Scientist: The target is a bacterial DUF2283 domain-containing protein, or one domain of it: MKITVDKETDTLYFRLDENKIVESEEVRPGVIFDYDENDAVIGVEFLNVSSRTTKEDLSNMQFESA

The starting binder is an antibody Fv: VH: EVQLVQSGAEVKKPGESLKISCKGSGYTKDNYRIGWVRQMPGKGLEWMGIIITLYGNTRYSPSFQGQVTISADKSITTAYLQWSSLKASDTAMYYCARRDFGSTIGYEHWGQGTLVTVSS VL: DIVMTQTPLSSPVTLGQPASISCRSSQSLVDINGINRLYWLQQRPGQPPRLLIYEGSKRLSGVPDRFSGSGAGTDFTLKISRVEAEDVGVYYCMQNKEFPTTFGGGTKVEIK

The two are predicted to dock like this:
Amino acid sequence: MKITVDKETDTLYFRLDENKIVESEEVRPGVIFDYDENDAVIGVEFLNVSSRTTKEDLSNMQFESA
Amino acid sequence: EVQLVQSGAEVKKPGESLKISCKGSGYTKDNYRIGWVRQMPGKGLEWMGIIITLYGNTRYSPSFQGQVTISADKSITTAYLQWSSLKASDTAMYYCARRDFGSTIGYEHWGQGTLVTVSS
Amino acid sequence: DIVMTQTPLSSPVTLGQPASISCRSSQSLVDINGINRLYWLQQRPGQPPRLLIYEGSKRLSGVPDRFSGSGAGTDFTLKISRVEAEDVGVYYCMQNKEFPTTFGGGTKVEIK
């Protein structure tokens, strides 16, 4: 899984696998799903991320595996 | 092959409006970014702002916020840079550049530039 | 804003000799993934900018191997091992680690 913070566009992206993206859909305001050829969600993009979280939280991501 | 073709040179007077274009072609995914860069005569490069063409979401450098409008028409793969009232200080070369979504490669594709001359 | 300082401002070079361009940033360009968000662009006379190097050191496909990028954090170098006539132009470093994206002032490479 790849996590990208795009400072130019104020977006946060989670790429779940490397399959080719064939379609994208905004499922809620500022939340975009990317789909592969099998209609599986392989990416999630959040727009306007600075209005959703703080600069500190965006710069300090924690991964916790239960 | 991705290509960006910009609209032709413009000669304008202060106070006039202007909209210049950046048309993309080639094997294209839907989700990409178009950035705009200004180069004043004899000067360096300045990043103006960017648009996610698929959704229309924009972000502007603070130096350009409120000075220009960036927009796109995804049905014809075209991005725009627009002024409501030009100033002589807007005289410059303007480049559009495309980068892939979710990539660290950056602005791989550049338009040829649009020279805007604003003089009274 | 991250200030990008390039030296030298001008680099006259004898054809076939090396050139070296420095870029220093006011803050570290290392992102949360450990990647240097530093780019090198070439602008030939009368031409648009052209991307050469990304992530501080990686050459874009189609860029000759005489161009190499090195450095990390705040100090980066672009080297041209053997300058050719087609390498004349202005070279810019650029960062997108922090908003807004900023460029260095440029370094002019010319044949003496």
């Amino acid at each position: 899984m790849k996590i990208t913070v795009d400072k130019e566009t104020d977006t946060l992206y989670f790429r779940l696998d490397e399959n080719k993206i064939v379609e994208s859909e905004e499922v809620r305001p500022g939340v975009i799903f990317d789909y592969d050829e099998n209609d599986a969600v392989i990416g999630v993009e959040f727009l306007n991320v600075s209005s959703r979280t703080t600069k500190e939280d965006l710069s300090n991501m924690q991964f916790e595996s239960a | 092959e991705v290509q960006l073709v910009q609209s032709g040179a413009e000669v304008k007077k202060p106070g006039e409006s202007l909209k210049i274009s950046c048309k993309g072609s080639g094997y294209t995914k839907d989700n990409y970014r178009i950035g705009w860069v200004r180069q004043m005569p004899g000067k360096g490069l300045e990043w103006m702002g960017i648009i996610i063409t698929l959704y229309g979401n924009t972000r502007y450098s603070p130096s350009f916020q409120g000075q220009v409008t960036i927009s796109a028409d995804k049905s014809i793969t075209t991005a725009y840079l627009q002024w409501s009232s030009l100033k002589a200080s807007d005289t410059a070369m303007y480049y559009c550049a495309r980068r892939d979504f979710g990539s660290t490669i950056g602005y791989e594709h550049w338009g040829q530039g649009t020279l805007v001359t604003v003089s009274s | 804003d991250i200030v990008m300082t390039q030296t030298p401002l001008s680099s006259p070079v004898t054809l076939g000799q090396p050139a070296s361009i420095s870029c220093r940033s006011s803050q570290s360009l290392v992102d949360i993934n450990g990647i240097n968000r530093l780019y090198w662009l070439q602008q030939r006379p009368g031409q648009p900018p052209r991307l050469l190097i990304y992530e501080g050191s990686k050459r874009l496909s189609g860029v000759p191997d005489r161009f190499s990028g090195s450095g990390a954090g705040t100090d980066f170098t672009l080297k041209i091992s053997r300058v050719e006539a087609e390498d004349v132009g202005v070279y810019y470093c650029m960062q997108n680690k922090e908003f807004p994206t900023t460029f260095g002032g440029g370094t002019k490479v010319e044949i003496k």

Where do the two meet?

Colleague: Nothing here has been made or assayed, so every structure and binding effect is a prediction. Binder residues carry HC or LC for heavy or light chain, unprefixed residues are the target's, and numbering is sequential along each chain.

The site is largely acidic, taking in the loop from K7 to T9 and nearby strands bearing D6, E26, D34 and E45. Target E8 sits among HC W47, HC R99, HC Y107 and LC T101, while Y13, I32 and L47 offer less polar surface.

Scientist: What happens with HC R99Y, HC Y107R and LC N33L?

Colleague: In CDR-H3, HC R99 forms salt bridges with D6 and E8, and HC Y107 hydrogen-bonds to E8. LC N33, in CDR-L1, bonds to the I3 backbone. Predicted binding is reduced. No reliable pose emerges, so disruption around E8 is only a plausible cause.

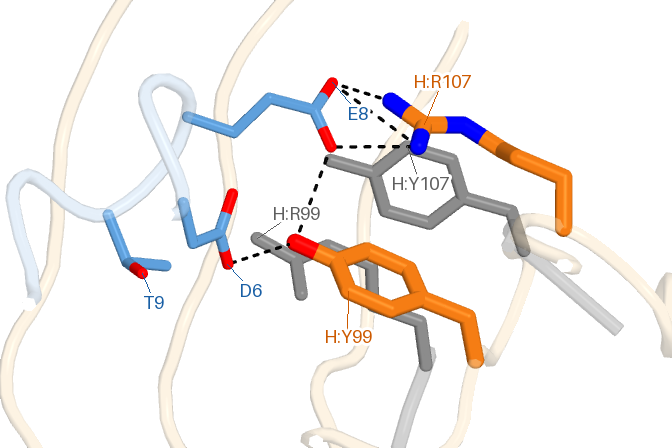
HC R99Y and HC Y107R near D6, E8 and T9, with old side chains gray, new ones orange and target residues blue. Throughout, dashed lines are the polar contacts of just the one model drawn; the description keeps to bonds found in a majority of the models.

Scientist: How about HC R33Y, HC L54K, HC R59K and LC N96T?

Colleague: HC R33, in CDR-H1, pairs with D6 and E45. In CDR-H2, HC L54 has no consistent partner and HC R59 bonds to the K7 backbone. LC N96 rests against E8. This candidate is a predicted loss. Its placement is uncertain, but tyrosine cannot replace the salt bridges of HC R33, which may matter.

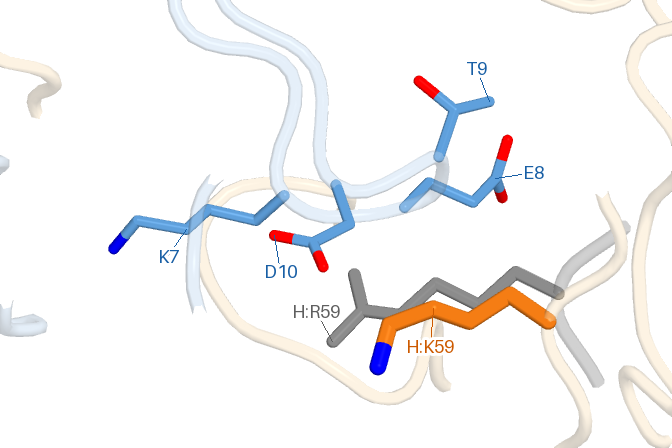
HC R59K beside target K7, E8, T9 and D10.

Scientist: And HC I52L alone?

Colleague: That CDR-H2 isoleucine lies against T9. Predicted binding is essentially unchanged, and the start remains the current lead. Leucine also touches T9, so similar size and hydrophobicity probably suffice, despite some rearranged contacts elsewhere.

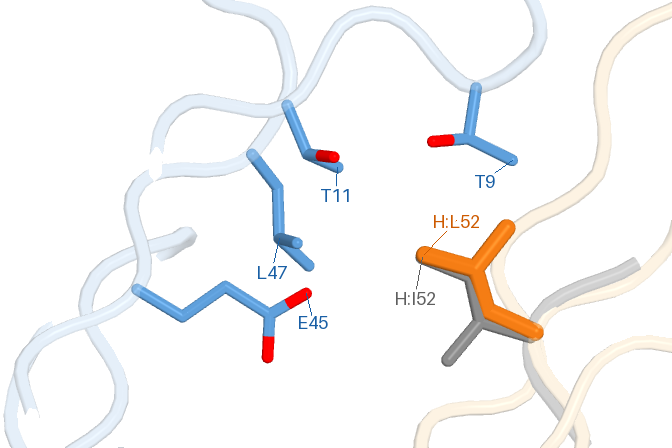
HC I52L among target T9, T11, E45 and L47.

Scientist: The next candidate combines HC R33N, HC Y55F, HC Y107M and LC I32T.

Colleague: HC R33 and HC Y107 engage D6, E45 and E8 between them. HC Y55 lies against E26, I32 and L47, and LC I32 against M61. Predicted affinity decreases. The model gives no dependable arrangement, though removing a charge and hydrogen-bond donors likely suits this acidic surface poorly.

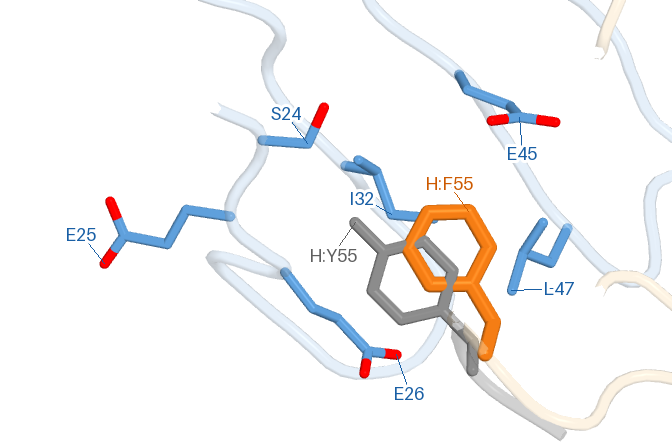
HC Y55F laid onto the earlier design's pose, near target E26, I32 and L47.

Scientist: What does HC Y55N do by itself?

Colleague: It removes the CDR-H2 ring from E26, I32 and L47. Predicted binding is improved, making this the current lead. Asparagine hydrogen-bonds to E26, while HC N31 gains a bond to S24 and HC I52 reaches L47. A small amide may satisfy the carboxylate while letting neighboring residues settle closer.

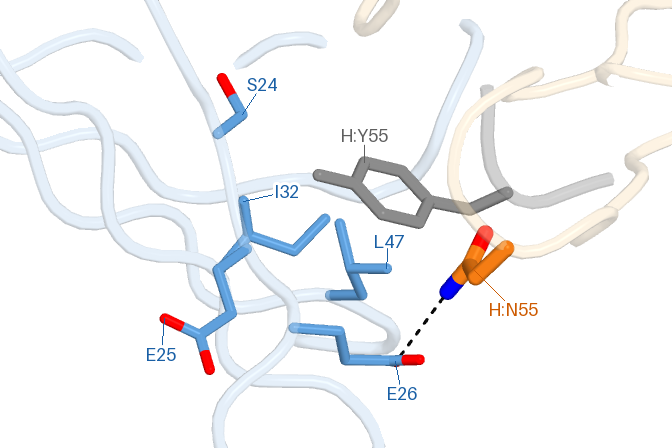
HC Y55N with target S24, E26, I32 and L47.

Scientist: From there, what about HC N31H, HC R33E and HC R59K?

Colleague: HC N31 hydrogen-bonds to S24, D34 and E45, HC R33 pairs with E45, and HC R59 holds the K7 backbone. The predicted loss is large. No pose can be trusted, but a glutamate facing E45 would be expected to repel it.

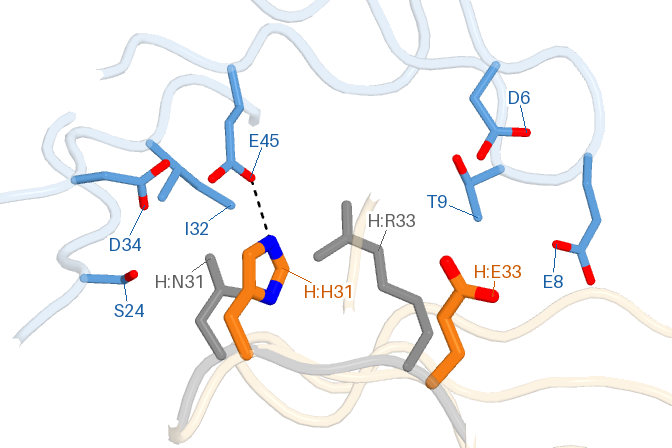
HC N31H and HC R33E near target S24, D34 and E45.

Scientist: Take HC I52N, HC F101H, LC E98R and LC F99Y.

Colleague: HC I52 touches T9 and L47, and HC F101 covers T11, Y13 and E45. In CDR-L3, LC E98 forms a salt bridge with K7, and LC F99 lies against K7 and E8. Predicted affinity decreases sharply, and the geometry is unresolved. Putting a positive charge beside K7 is one suspect, and lost hydrophobic packing is another.

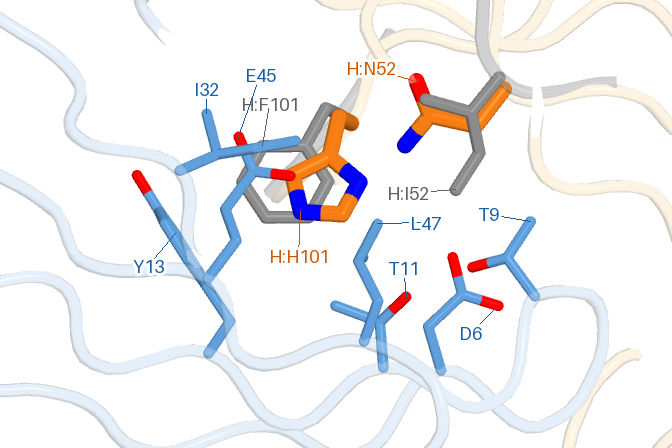
HC F101H and HC I52N overlaid on the earlier design's pose, near target T9, Y13, E45 and L47.

Scientist: What of HC T28N, HC D30E, HC L54N and LC I32V?

Colleague: HC T28 grazes V22, and HC D30 has no stable partner. HC L54 now rests on S24, E25 and I32, and LC I32 on S59 and M61. The set is predicted to be harmful. HC N54 keeps only target I32, and LC V32 only S59, while the other substitutions add little. Thinner packing probably contributes.

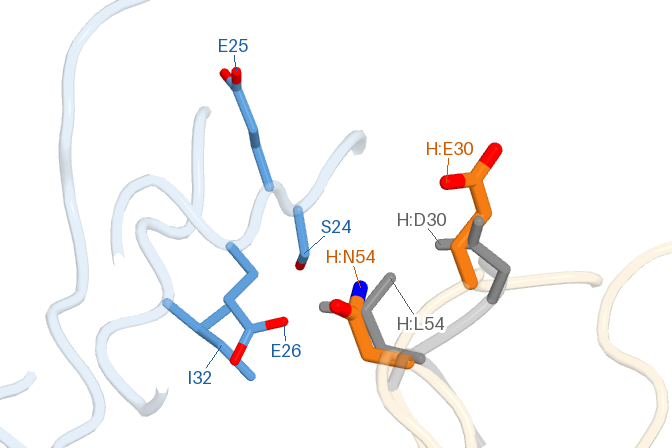
HC L54N and HC D30E beside target S24, E25, E26 and I32.

Scientist: And HC R33H, HC L54F and LC R37Q?

Colleague: HC R33 meets T9 and E45, HC L54 covers that same patch around E25, and LC R37 brushes T4 and V5. Predicted binding is greatly reduced. Without a credible pose the cause is open, although histidine, shorter and mostly neutral, seems a poor substitute for arginine opposite E45.

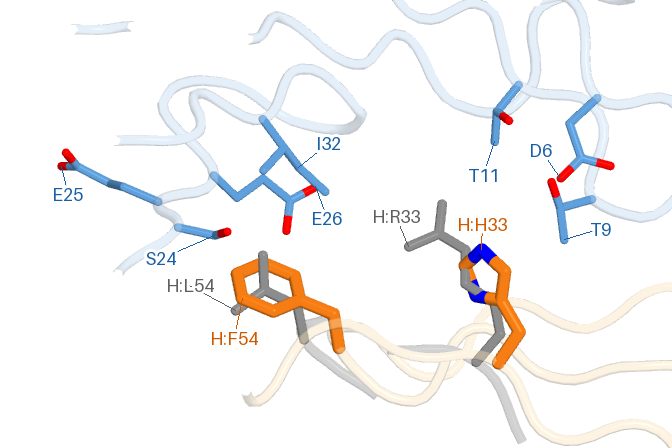
HC L54F and HC R33H with target T9, S24, E25 and I32.

Scientist: Suppose the substitutions are HC R33K, HC R99W and LC I35P.

Colleague: HC R33 pairs with E45 and HC R99 with D6 and E8, while LC I35 only skims K2. Together they are predicted to be harmless, but are not carried forward. The pose shifts: HC W99 hardly reaches E8, HC K33 takes over the salt bridges to D6 and E8, and HC D30 pairs with R15. Lysine may thus cover for the charge lost from CDR-H3.

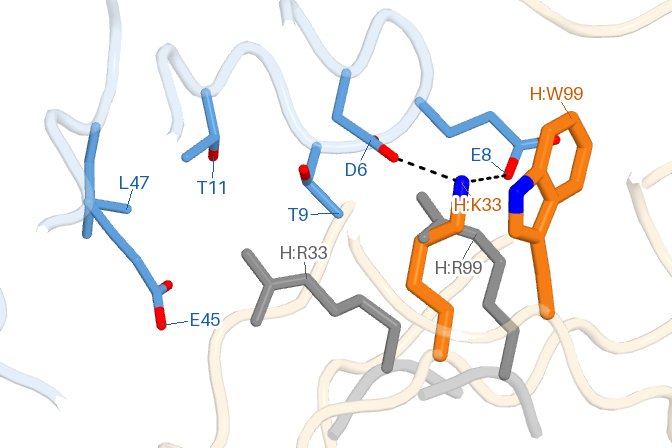
HC R33K and HC R99W near target D6, E8 and E45.

Scientist: How does HC I50H fare?

Colleague: This CDR-H2 isoleucine sits against E8 and T9. Replacing it brings a large predicted loss, with no well-defined complex. Perhaps a rigid, polar ring does not fit the close surroundings of E8.

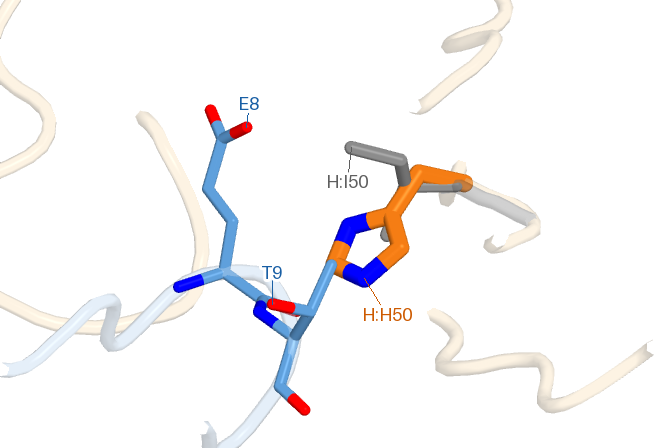
HC I50H placed on the earlier design's pose, beside target E8 and T9.

Scientist: Consider HC N57Q, HC R99Q, HC F101N and LC N33F.

Colleague: HC N57 just reaches L47 and N48, HC R99 bridges D6 and E8, HC F101 covers T11, Y13 and E45, and LC N33 bonds to the I3 backbone. Predicted affinity increases, and this candidate becomes the current lead.

HC Q57 hydrogen-bonds to N48, HC Q99 to E8, and HC N101 to D34 while retaining Y13. LC F33 spreads across I3, T4, V5 and M61. The added packing and hydrogen bonds may outweigh the lost salt bridges, though no substitution can be credited alone.

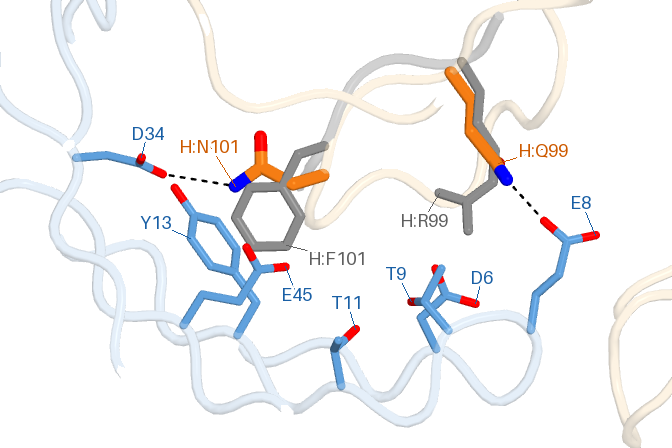
HC F101N and HC R99Q among target D6, E8, Y13 and D34.

Scientist: What follows from HC T28D, HC R33Y and HC N55Y?

Colleague: In the current lead, HC T28 touches K20, HC R33 bonds to T9 and T11 and pairs with E45, and HC N55 bonds to E26. The combination is predicted to be very harmful. Its contacts cannot be assigned, but it undoes the earlier helpful substitution and makes CDR-H1 more negative, both plausible costs.

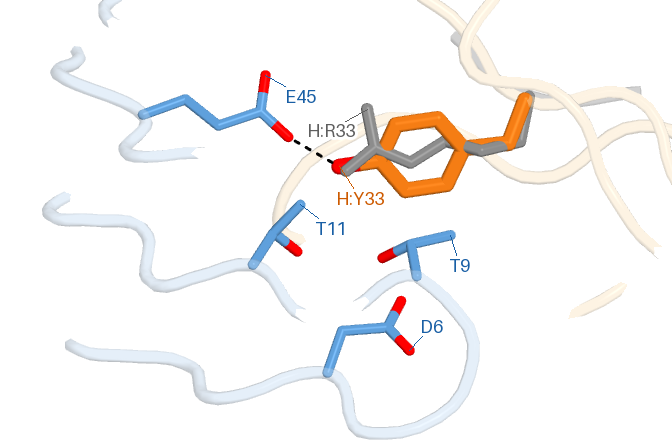
HC R33Y near target D6, T9, T11 and E45.

Scientist: And LC F33I on its own?

Colleague: The phenylalanine spans I3, T4, V5 and M61. Predicted binding is about the same, so the current lead keeps its ring. Isoleucine touches only V5, which LC I32 now reaches too. Hydrophobic contact around V5 may be enough.

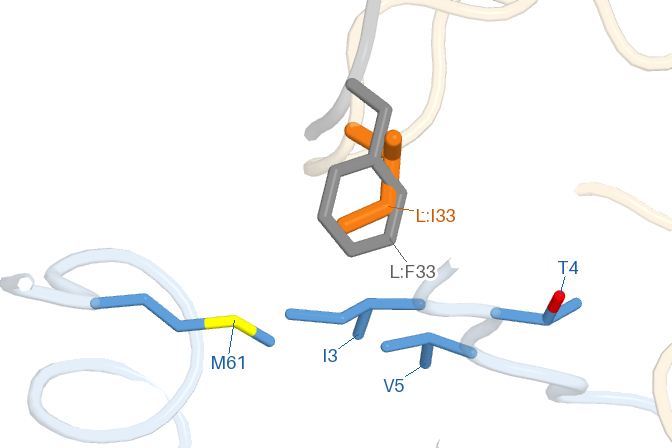
LC F33I with target I3, T4, V5 and M61.

Scientist: What about HC K29M, HC Y107H and LC N96K?

Colleague: HC K29 leans on I21, HC Y107 bonds to E8, and LC N96 lightly contacts K7 and E8. The result is a predicted loss. The HC replacements keep their partners and LC K96 adds a salt bridge to E8, but HC Q99 trades its bond to E8 for one to D6, and LC T101 loses packing against E8. The lysine may disturb an already well-filled pocket.

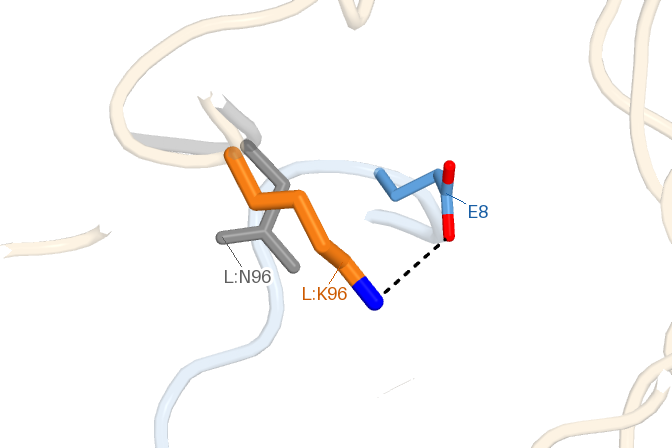
LC N96K next to target E8.

Scientist: Now HC Q99R, HC N101P and LC K97A?

Colleague: HC Q99 bonds to E8, HC N101 meets Y13 and D34, and LC K97 grazes K7. This is a predicted gain, and all three pass into the current lead. Arginine restores the salt bridges to D6 and E8, proline keeps Y13 without the D34 bond, and alanine still grazes K7. LC D31 and LC I32 gain contact with V5. Charge pairing, a stiffer CDR-H3 and less positive charge near K7 could each contribute.

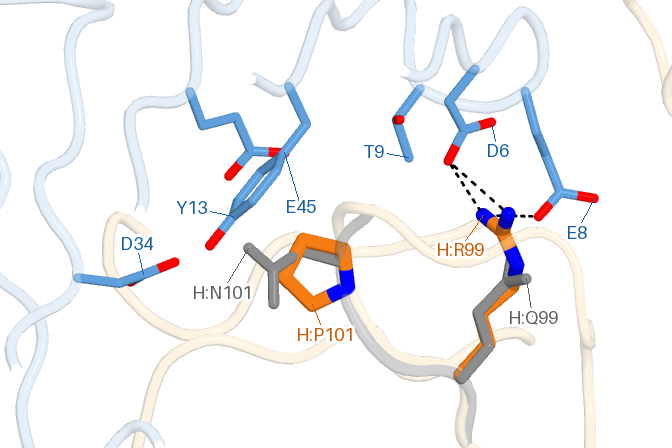
HC N101P and HC Q99R beside target D6, E8, Y13 and D34.

Scientist: How do HC N31V, HC G102P and LC F99N compare?

Colleague: HC N31 touches S24 and bonds to D34 and E45. HC G102 skims K2, T4 and Y13, and LC F99 lies against E8. Predicted binding is reduced. Valine retains S24 but its side chain cannot donate hydrogen bonds, and HC P102 and LC N99 make only glancing contacts. The lost bonds and looser packing at E8 are likely reasons.

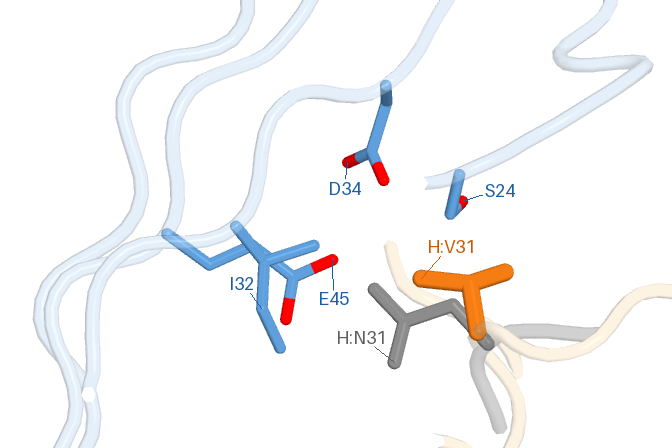
HC N31V near target S24, I32, D34 and E45.

Scientist: And HC K29A, HC D30I, HC N31D and HC I52R?

Colleague: HC K29 rests on I21, HC D30 bonds to the S24 backbone, HC N31 bonds to D34 and E45, and HC I52 touches T9 and L47. Predicted affinity decreases steeply. HC A29 and HC I30 largely let go of the target, and HC D31 puts a negative charge close to E45. HC R52 gains a salt bridge to E45 and a bond to T11, apparently too little to compensate.

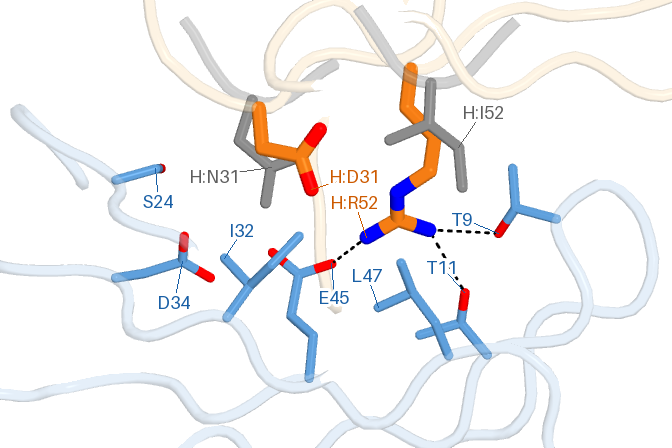
HC N31D and HC I52R among target T11, S24, D34, E45 and L47.

Scientist: Which design comes out best overall?

Colleague: The one carrying HC Y55N, HC N57Q, HC F101P, LC N33F and LC K97A, with HC R99 back as it began. Its modelled interface is confident, and its predicted binding is far better than the start's.

Its sequence is: VH: EVQLVQSGAEVKKPGESLKISCKGSGYTKDNYRIGWVRQMPGKGLEWMGIIITLNGQTRYSPSFQGQVTISADKSITTAYLQWSSLKASDTAMYYCARRDPGSTIGYEHWGQGTLVTVSS VL: DIVMTQTPLSSPVTLGQPASISCRSSQSLVDIFGINRLYWLQQRPGQPPRLLIYEGSKRLSGVPDRFSGSGAGTDFTLKISRVEAEDVGVYYCMQNAEFPTTFGGGTKVEIK

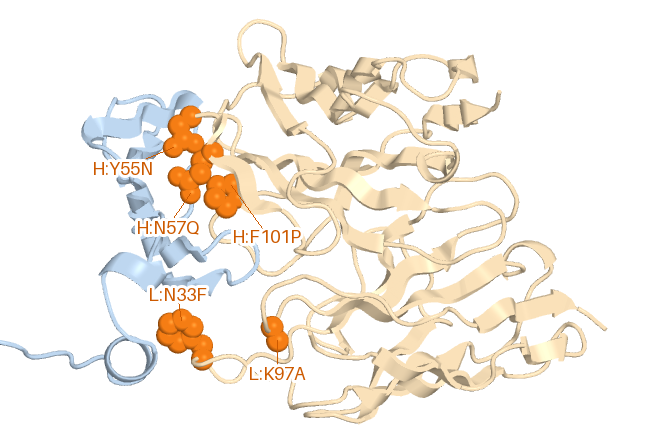
The whole final complex, with the target pale blue, the binder pale orange and side chains that differ from the start as orange spheres.

Scientist: So what does this target want from a binder?

Colleague: The predictions favor positive charges and hydrogen-bond donors placed against its acids. At the center, HC R99 pairs with D6 and E8, while HC W47, HC Y107 and LC T101 hydrogen-bond to E8 and aliphatic HC I50 lies alongside. HC R33 pairs with E45, and the only candidate that replaces it without a predicted loss keeps the charge, as lysine. Small neutral amides suit HC N31, facing D34 and E45, and HC N55, facing E26. Target K7 has an acidic partner in LC E98.

Around these, the predictions favor nonpolar packing: HC I52 on T9 and L47, HC L54 on I32, HC P101 on Y13, and LC I32 and LC F33 on V5. There is some latitude, since HC I52L and LC F33I are both predicted to be harmless.

They disfavor histidine in place of HC I50 and tyrosine in place of HC N55, each isolated by a single substitution. Less certainly, because the evidence comes from combinations, they argue against acids near E45, positive charge near K7, and an extra lysine crowded in beside E8.